The target is a protein from the Terrabacteria group that contains an RNA polymerase sigma-70 region 4 domain. Its binding site runs mainly along neighboring helices, where a long strip of hydrophobic side chains is bordered by charged and polar ones.

Target sequence: MTAKQYLRQAYRLNDLIQSDLEEIEQLKALSTSISSPNLSGMPHSASRPTEAPFAKCIAKIIDLEAIINVEIDRFVDLKKEVRETINTVQSPNERLVLKLRYIEFLKWEVVASKMDLSLKQVHRIHSDALKNIKIPYSDTN

The starting design is a minibinder of 71 residues: NKFVEEQSEIVAKIDVDESLKKIARRFLSLYDFLSKVHKAYPGDERIREALERFRKRVLEFVEYLQESQAQ

In silico complex, binder last:
């Protein structure tokens, strides 16, 4: 595993979590558009969902909650590990580039703006940071 | 929804990165939705149980965020 692949894990897991949360939003929208269940506070006389498509949407949302919880547990652990690994880099500018990119998920242009550096200088610091960081999952020997 | 409002205010004051706060806000939005479903179907045991589990998970995650800022 390369240093760049290691650092991008938190970003990729964040994308997965956001994708799953977006799926829930789509299910919420679908559930309210398929049939006209009244969610405004008047209980239905049946005391449970009776429309099969609505009930299926709610069941899928409940199932996705369990999946997202696992993903979030992995994400918080991974961010902590990556932050600790970045903190071992001795150069302050190298640490800052890595934190802004791989912990804060900022675009390169924003990283450059925050550091008051050119994009070329930021990419140079980033390249040096990748050479200097000691990742826990080295593919050496 | 008083729980959602209280937890949202706590999350807003926590000093952690935006990616974690975004997750917390989306959790609270989902909890708010499930609360409305439960109110519409108060006798459905699956919905009630899911809401209880999710409430507990939200509290655990917000507590995690508070601990992550502790420095």

The binder meets this site with its second and third helices. Helix 2 lays L20, I23, F27, L30, F33 and V37 along the strip, from target F75 at one end to target F54 at the other. Helix 3 sets A50, F54, R57, F61 and Y64 against the target stretch from I62 to V76. Both the structures and the effects on binding are assessed in silico, with nothing measured. Each trial makes one mutation in the best design so far and is compared with that design.

Trial 1 makes A40S at the end of helix 2, and the variant performs on a par with the start in silico. The alanine rests against target L39 and shares a backbone hydrogen bond with target H44. Serine keeps that bond, but trades the L39 contact for a hydrogen bond to the backbone of target N38. One small interaction appears to substitute for another, and alanine stays.

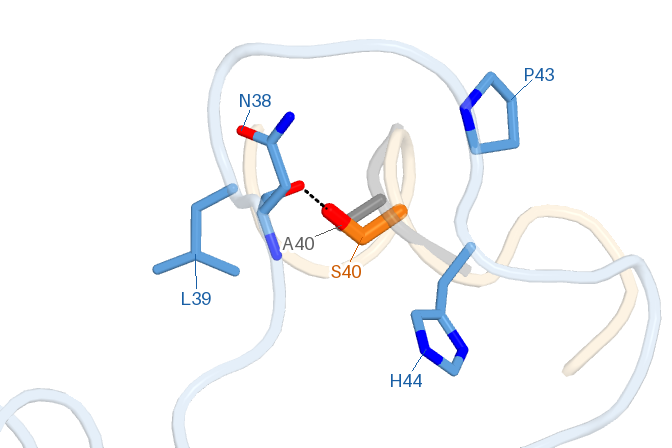
A40S is shown near target N38, L39, P43 and H44, with the old side chain in gray, the new one in orange and the target's residues in blue. Each close-up shows one of several predicted models, with close polar atoms joined by dashes; the text goes by what most predictions agree on, which may be fewer bonds.

In trial 2, R57K in helix 3 outperforms the starting design in silico. Arginine lies against target N69, hydrogen bonds to it and forms a salt bridge with target D73. Lysine gives up only the hydrogen bond. Elsewhere on the helix, binder R46 and R53 gain salt bridges with target D63 and E65, and binder I47 reaches target I58. The slimmer cation may let the whole helix settle more favorably. R57K is carried forward.

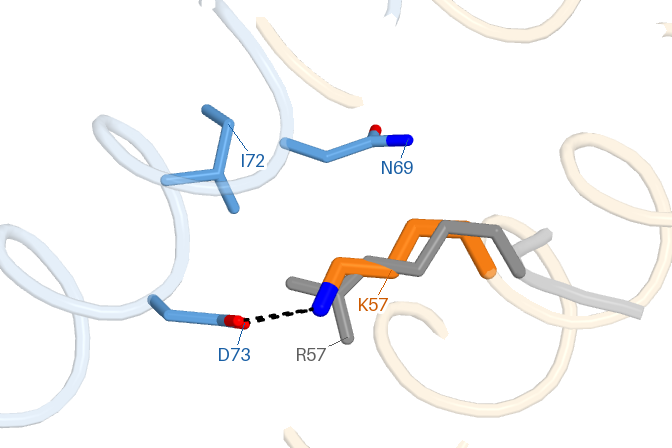
R57K is shown with target N69, I72 and D73.

Trial 3 places D44T in the loop between helices 2 and 3, with no appreciable change in computed performance. Aspartate makes a backbone hydrogen bond with target S47, touches target R48 and P49, and pairs its charge with that arginine. Threonine holds no lasting contact with the target. Binder Y41 also leaves target H44 and P49, and binder S19 loses its hydrogen bond to target K79. These losses cost so little that the loop seems a minor contributor. D44 remains.

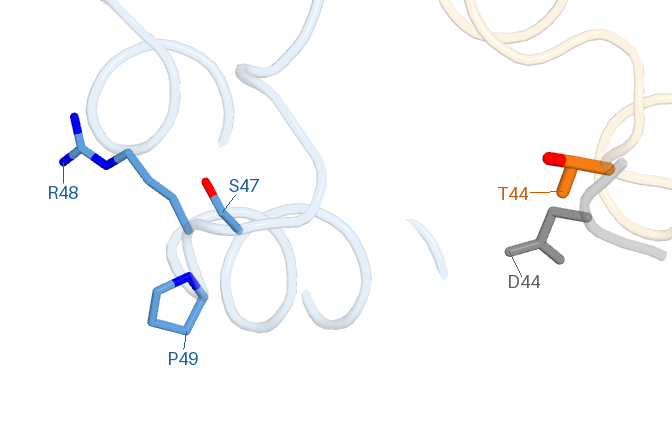
D44T is shown beside target S47, R48 and P49.

With F54Y in helix 3, trial 4 underperforms the best design so far in silico. Either ring lies against target E65, but tyrosine's hydroxyl gains no hydrogen bond to the target. Meanwhile binder K22 loses contact with target Q18, and the salt bridge from binder R46 to target D63 disappears. A longer, more polar side chain may disturb the seating of the helices. The mutation is dropped.

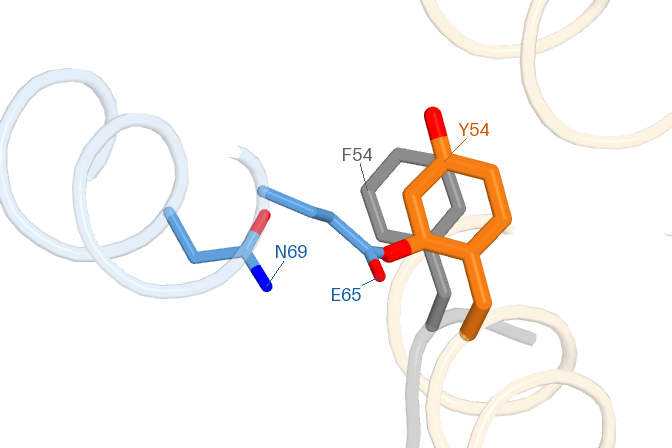
Binder F54Y is shown with target E65 and N69.

Trial 5 tests R26K in helix 2, which runs level with the best design so far in silico. Arginine hydrogen bonds to target Q18, leans on target L21 and forms a salt bridge with target E22. Lysine preserves the first two interactions and loses the third. Salt bridges at the edge of an interface compete with water, which may be why this one counts for little. Arginine is retained.

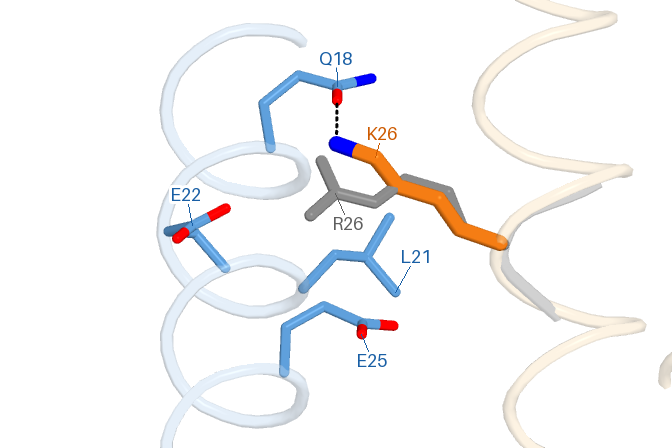
R26K appears among target Q18, L21, E22 and E25.

In trial 6, the loop mutation D44S leaves computed performance essentially unchanged. Serine maintains none of aspartate's interactions with target S47, R48 and P49. Binder Y41 again parts from target H44 and P49, and binder I47 also loses that proline. Two small neutral replacements now suggest that the charge and contacts of binder D44 are dispensable, although neither replacement is adopted.

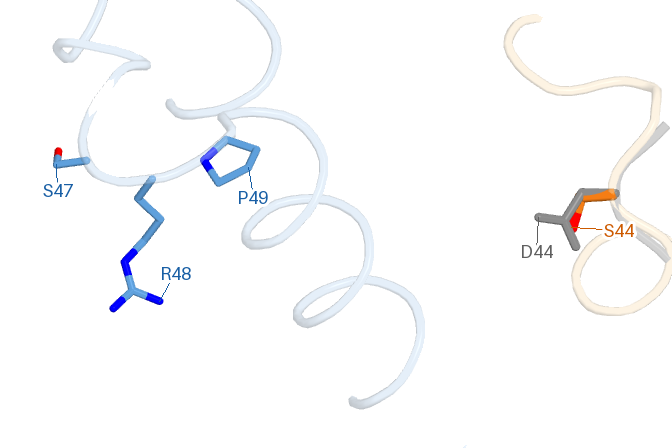
D44S is drawn with target S47, R48 and P49.

Trial 7 introduces F33W in helix 2 and roughly matches the best design so far in silico. Phenylalanine sits against target K28, I58 and I61, and the larger indole meets those same residues. Farther along the helix, binder S19 loses its hydrogen bond to target K79, and binder I23 loses target I72. The added ring area finds no new partner, and phenylalanine stays.

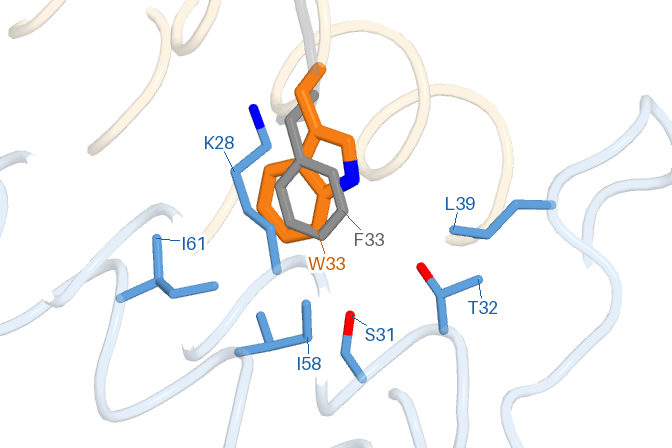
F33W is shown with target residues including K28, S31, I58 and I61.

Trial 8, F61L in helix 3, outperforms the best design so far by a wide margin in silico. Phenylalanine spans target I72 and V76, whereas leucine touches only I72. Yet binder I23 and F27 both gain contact with target L21, and binder K57 reaches target I72. At the edge of the site, binder D17 no longer rests on target E104, and the hydrogen bond from binder S19 to target K79 is lost.

A plausible reading is that the rigid ring props the surfaces apart, while leucine, still hydrophobic but smaller, lets its neighbors close in. A residue can thus touch less of the target while the interface as a whole improves. F61L is carried forward with R57K.

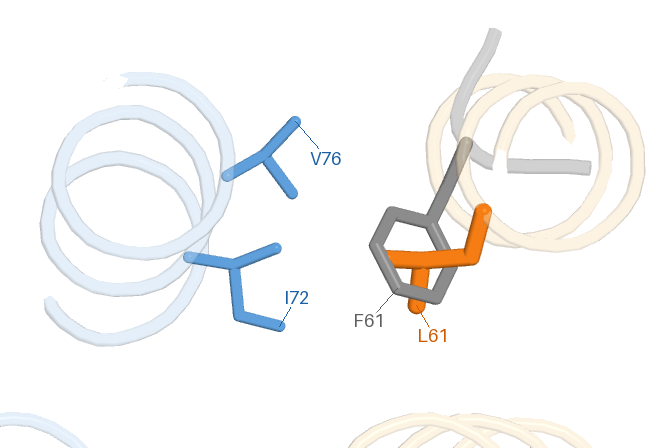
F61L is shown next to target I72 and V76.

Trial 9 makes Y41M in the loop after helix 2, and the computed result is about the same. Tyrosine lies against target F54, which the flexible methionine only grazes. Weakening this aromatic contact has no evident cost, another sign that the loop contributes little. The design keeps Y41.

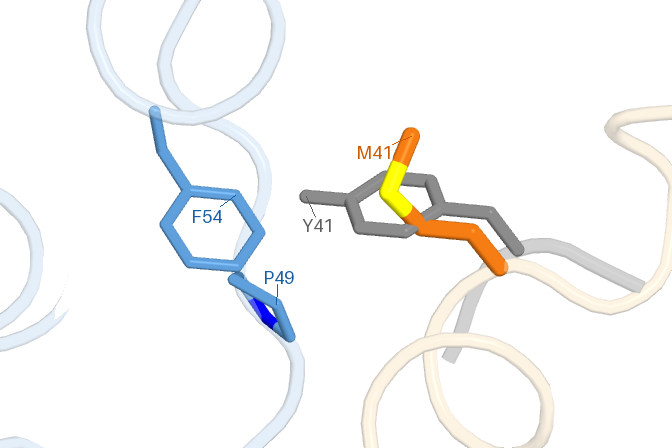
Y41M is shown with target P49 and F54.

In trial 10, F33Y neither outperforms nor underperforms the best design so far in silico. Tyrosine retains the ring's contacts with target K28 and I58 and adds a hydrogen bond to target S31. However, binder S29 loses its hydrogen bond to target K28. The gain and loss may offset each other, and the mutation is set aside.

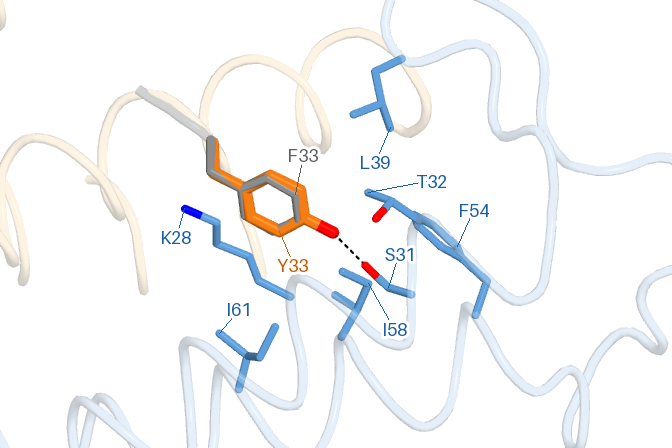
F33Y is drawn with target residues including K28, S31, I58 and I61.

Trial 11 brings R46K to the start of helix 3, with performance holding steady in silico. Arginine forms a salt bridge with target D63, while lysine loses it and merely brushes target I62. Keeping a charge does not guarantee keeping its partner, though this particular pairing appears to matter little. R46 stays.

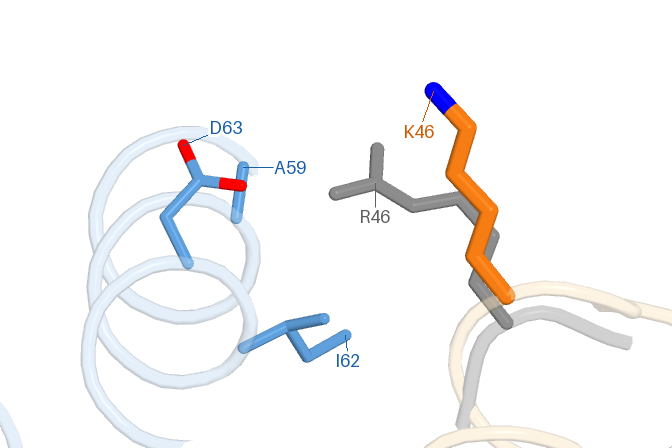
R46K is shown near target A59, I62 and D63.

The mutation in trial 12 is F54I in helix 3, and it outperforms the best design so far in silico. Isoleucine rests against target E65, just as phenylalanine does. The differences arise on helix 2, where binder F27 gains target N69, binder L30 gains target E65 and binder F33 gains target I61. Together with the poorer showing of tyrosine, this suggests that binder position 54 suits a compact nonpolar side chain that leaves room for the adjacent helix to approach. F54I joins R57K and F61L.

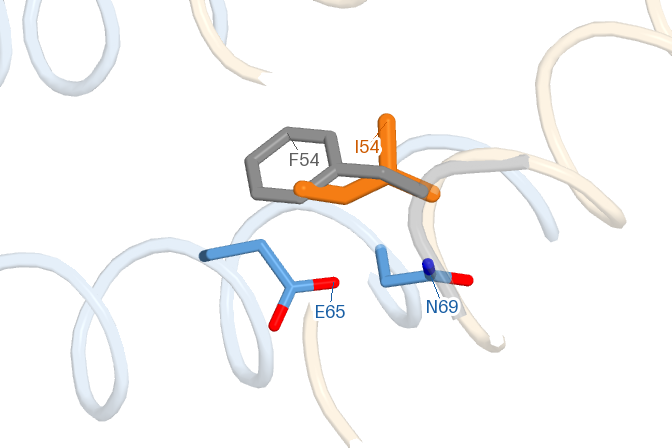
Binder F54I is shown with target E65 and N69.

Trial 13 tests I23M in helix 2 and comes out even in silico. Isoleucine sits among target I17, L21, I72 and F75. Methionine keeps all of these and extends to target N14, while binder R26 loses its hydrogen bond to target Q18. This hydrophobic patch seems to accept either a branched or a linear side chain, and isoleucine is retained.

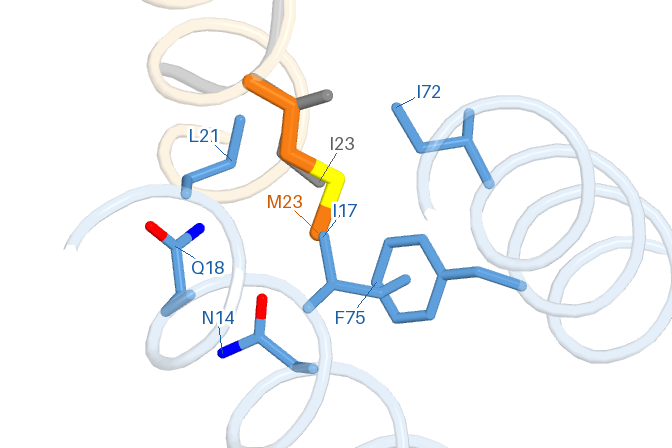
I23M appears among target N14, I17, Q18, L21, I72 and F75.

In trial 14, Y64D near the end of helix 3 performs comparably to the best design so far in silico. Tyrosine covers target V76 and K80, which the short aspartate scarcely reaches. Nearby, binder D17 gains a salt bridge with target R83, binder E18 a backbone hydrogen bond with target E104, and binder S19 a contact with target F75. These may compensate for the missing ring. The mutation is not kept.

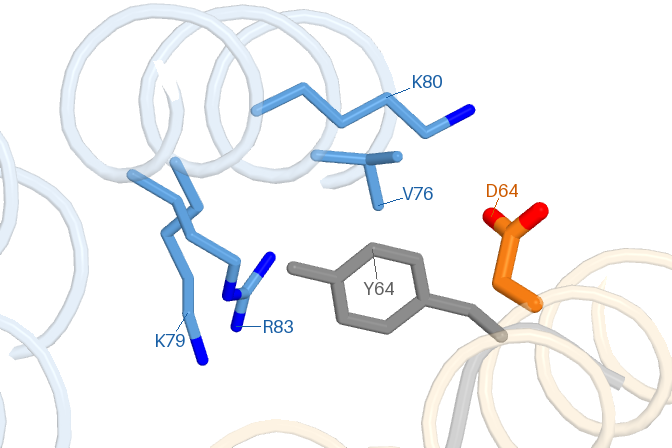
Y64D is shown with target V76, K79, K80 and R83.

Trial 15 applies R26K with F61L and F54I now present, and again makes no clear difference in silico. Lysine keeps the hydrogen bond to target Q18 and the contact with target L21, but lacks arginine's salt bridge to target E22. That bridge therefore looks optional in both backgrounds. R26 remains.

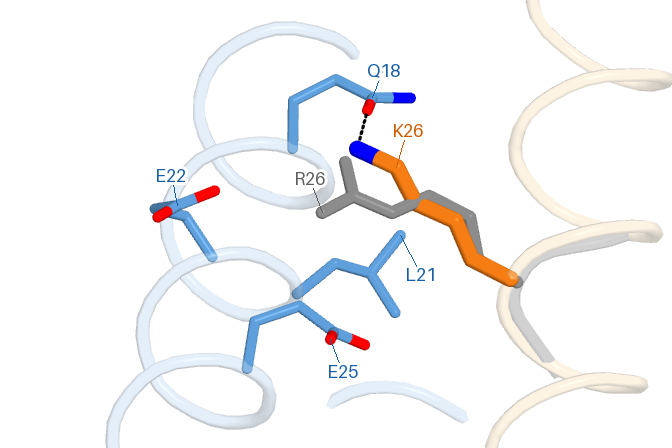
R26K is drawn beside target Q18, L21, E22 and E25.

With F33S, trial 16 stays level with the best design so far in silico. The ring's packing against target K28, I58 and I61 gives way to a hydrogen bond between serine and that lysine. Removing so much hydrophobic surface would ordinarily be expected to weaken binding, and the contacts do not fully explain the tolerance. Phenylalanine is left in place.

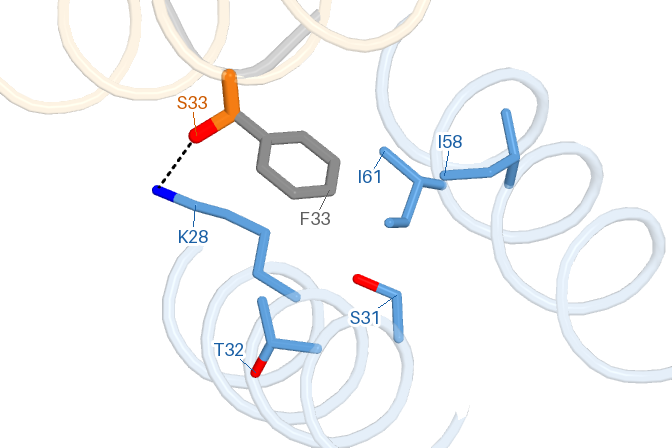
F33S is shown with target K28, S31, T32, I58 and I61.

Trial 17 makes Y64E, which performs much like the best design so far in silico. Glutamate is long enough to keep tyrosine's contact with target V76, and it replaces the packing against target K80 with a salt bridge. Binder S19 also regains its hydrogen bond to target K79. The cost of drawing charged groups out of water may cancel these gains, and tyrosine stays.

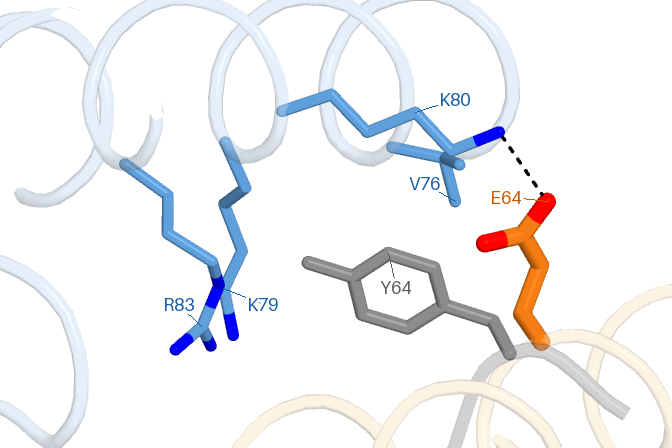
Y64E is drawn near target V76, K79, K80 and R83.

In trial 18, Y64R leaves performance in silico about where it was. Arginine keeps the contact with target V76 but loses target K80, and binder S19 again hydrogen bonds to target K79. Since opposite charges fare alike despite the nearby target lysines, charge at binder position 64 seems to have little influence. The mutation is not adopted.

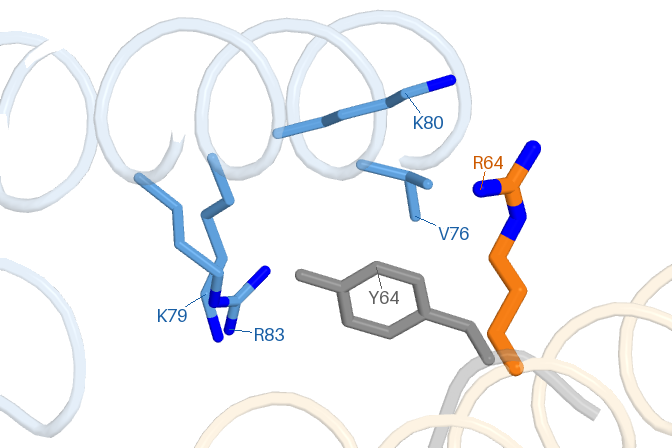
Y64R is shown beside target V76, K79, K80 and R83.

Trial 19 makes F33W in the design carrying F54I, R57K and F61L, and the two are about equal in silico. Tryptophan meets target K28, I58 and I61, as phenylalanine does, while binder S29 loses its hydrogen bond to target K28. With side chains from serine to tryptophan faring alike, binder position 33 appears insensitive to size. F33 is retained.

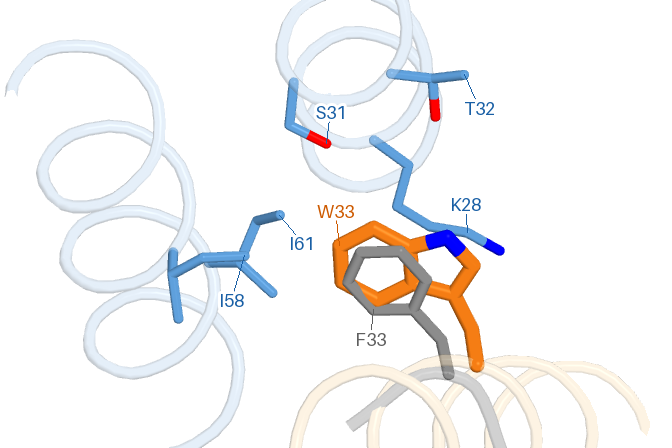
F33W is drawn with target K28, S31, T32, I58 and I61.

The best design overall comes from trial 12 and carries F54I, R57K and F61L. It far outperforms the start in silico, and its interface is predicted with confidence.

Final sequence: NKFVEEQSEIVAKIDVDESLKKIARRFLSLYDFLSKVHKAYPGDERIREALERIRKKVLELVEYLQESQAQ

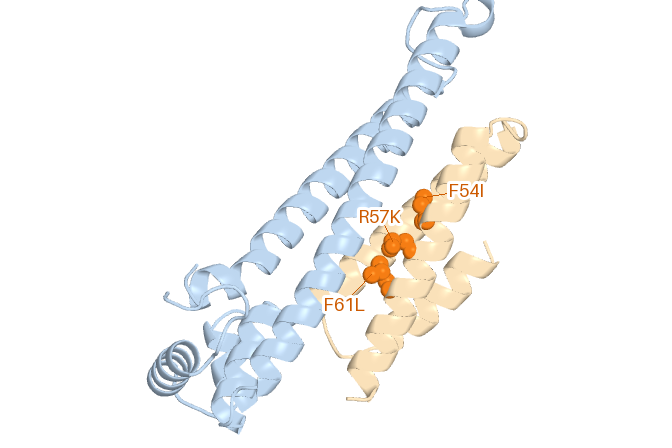
The final complex is shown with the target in pale blue, the binder in pale orange and the side chains that differ from the start as orange spheres.

For this target, the predictions favor two helices fitted closely along the hydrophobic strip. On helix 2, binder L20, I23, F27 and L30 cover target I17, L21, I24, I68, I72, F75 and V76, while binder V37 meets target F54 and I58. The case for nonpolar side chains here rests mainly on the modelled contacts, since only position 23 is varied, and it accepts methionine as readily as isoleucine.

The clearest preferences lie on helix 3. The predictions favor compact aliphatic residues at binder positions 54 and 61, with isoleucine against target E65 and leucine against target I72. Between them, lysine at 57 supplies a slim positive partner for target D73. Each is smaller than the residue it replaces, and each comes with new contacts made by other binder residues. Phenylalanine at 54 or 61 is less favored, and tyrosine at 54 is particularly worth avoiding.

Binder positions 26, 33, 40, 41, 44, 46 and 64 tolerate the replacements tried, and neither extra bulk nor an added hydrogen bond or salt bridge there improves predicted binding. What the predictions reward is a helix 3 face with nonpolar side chains at 54 and 61 and a positive one at 57, apparently slim enough to let both helices lie close to the target.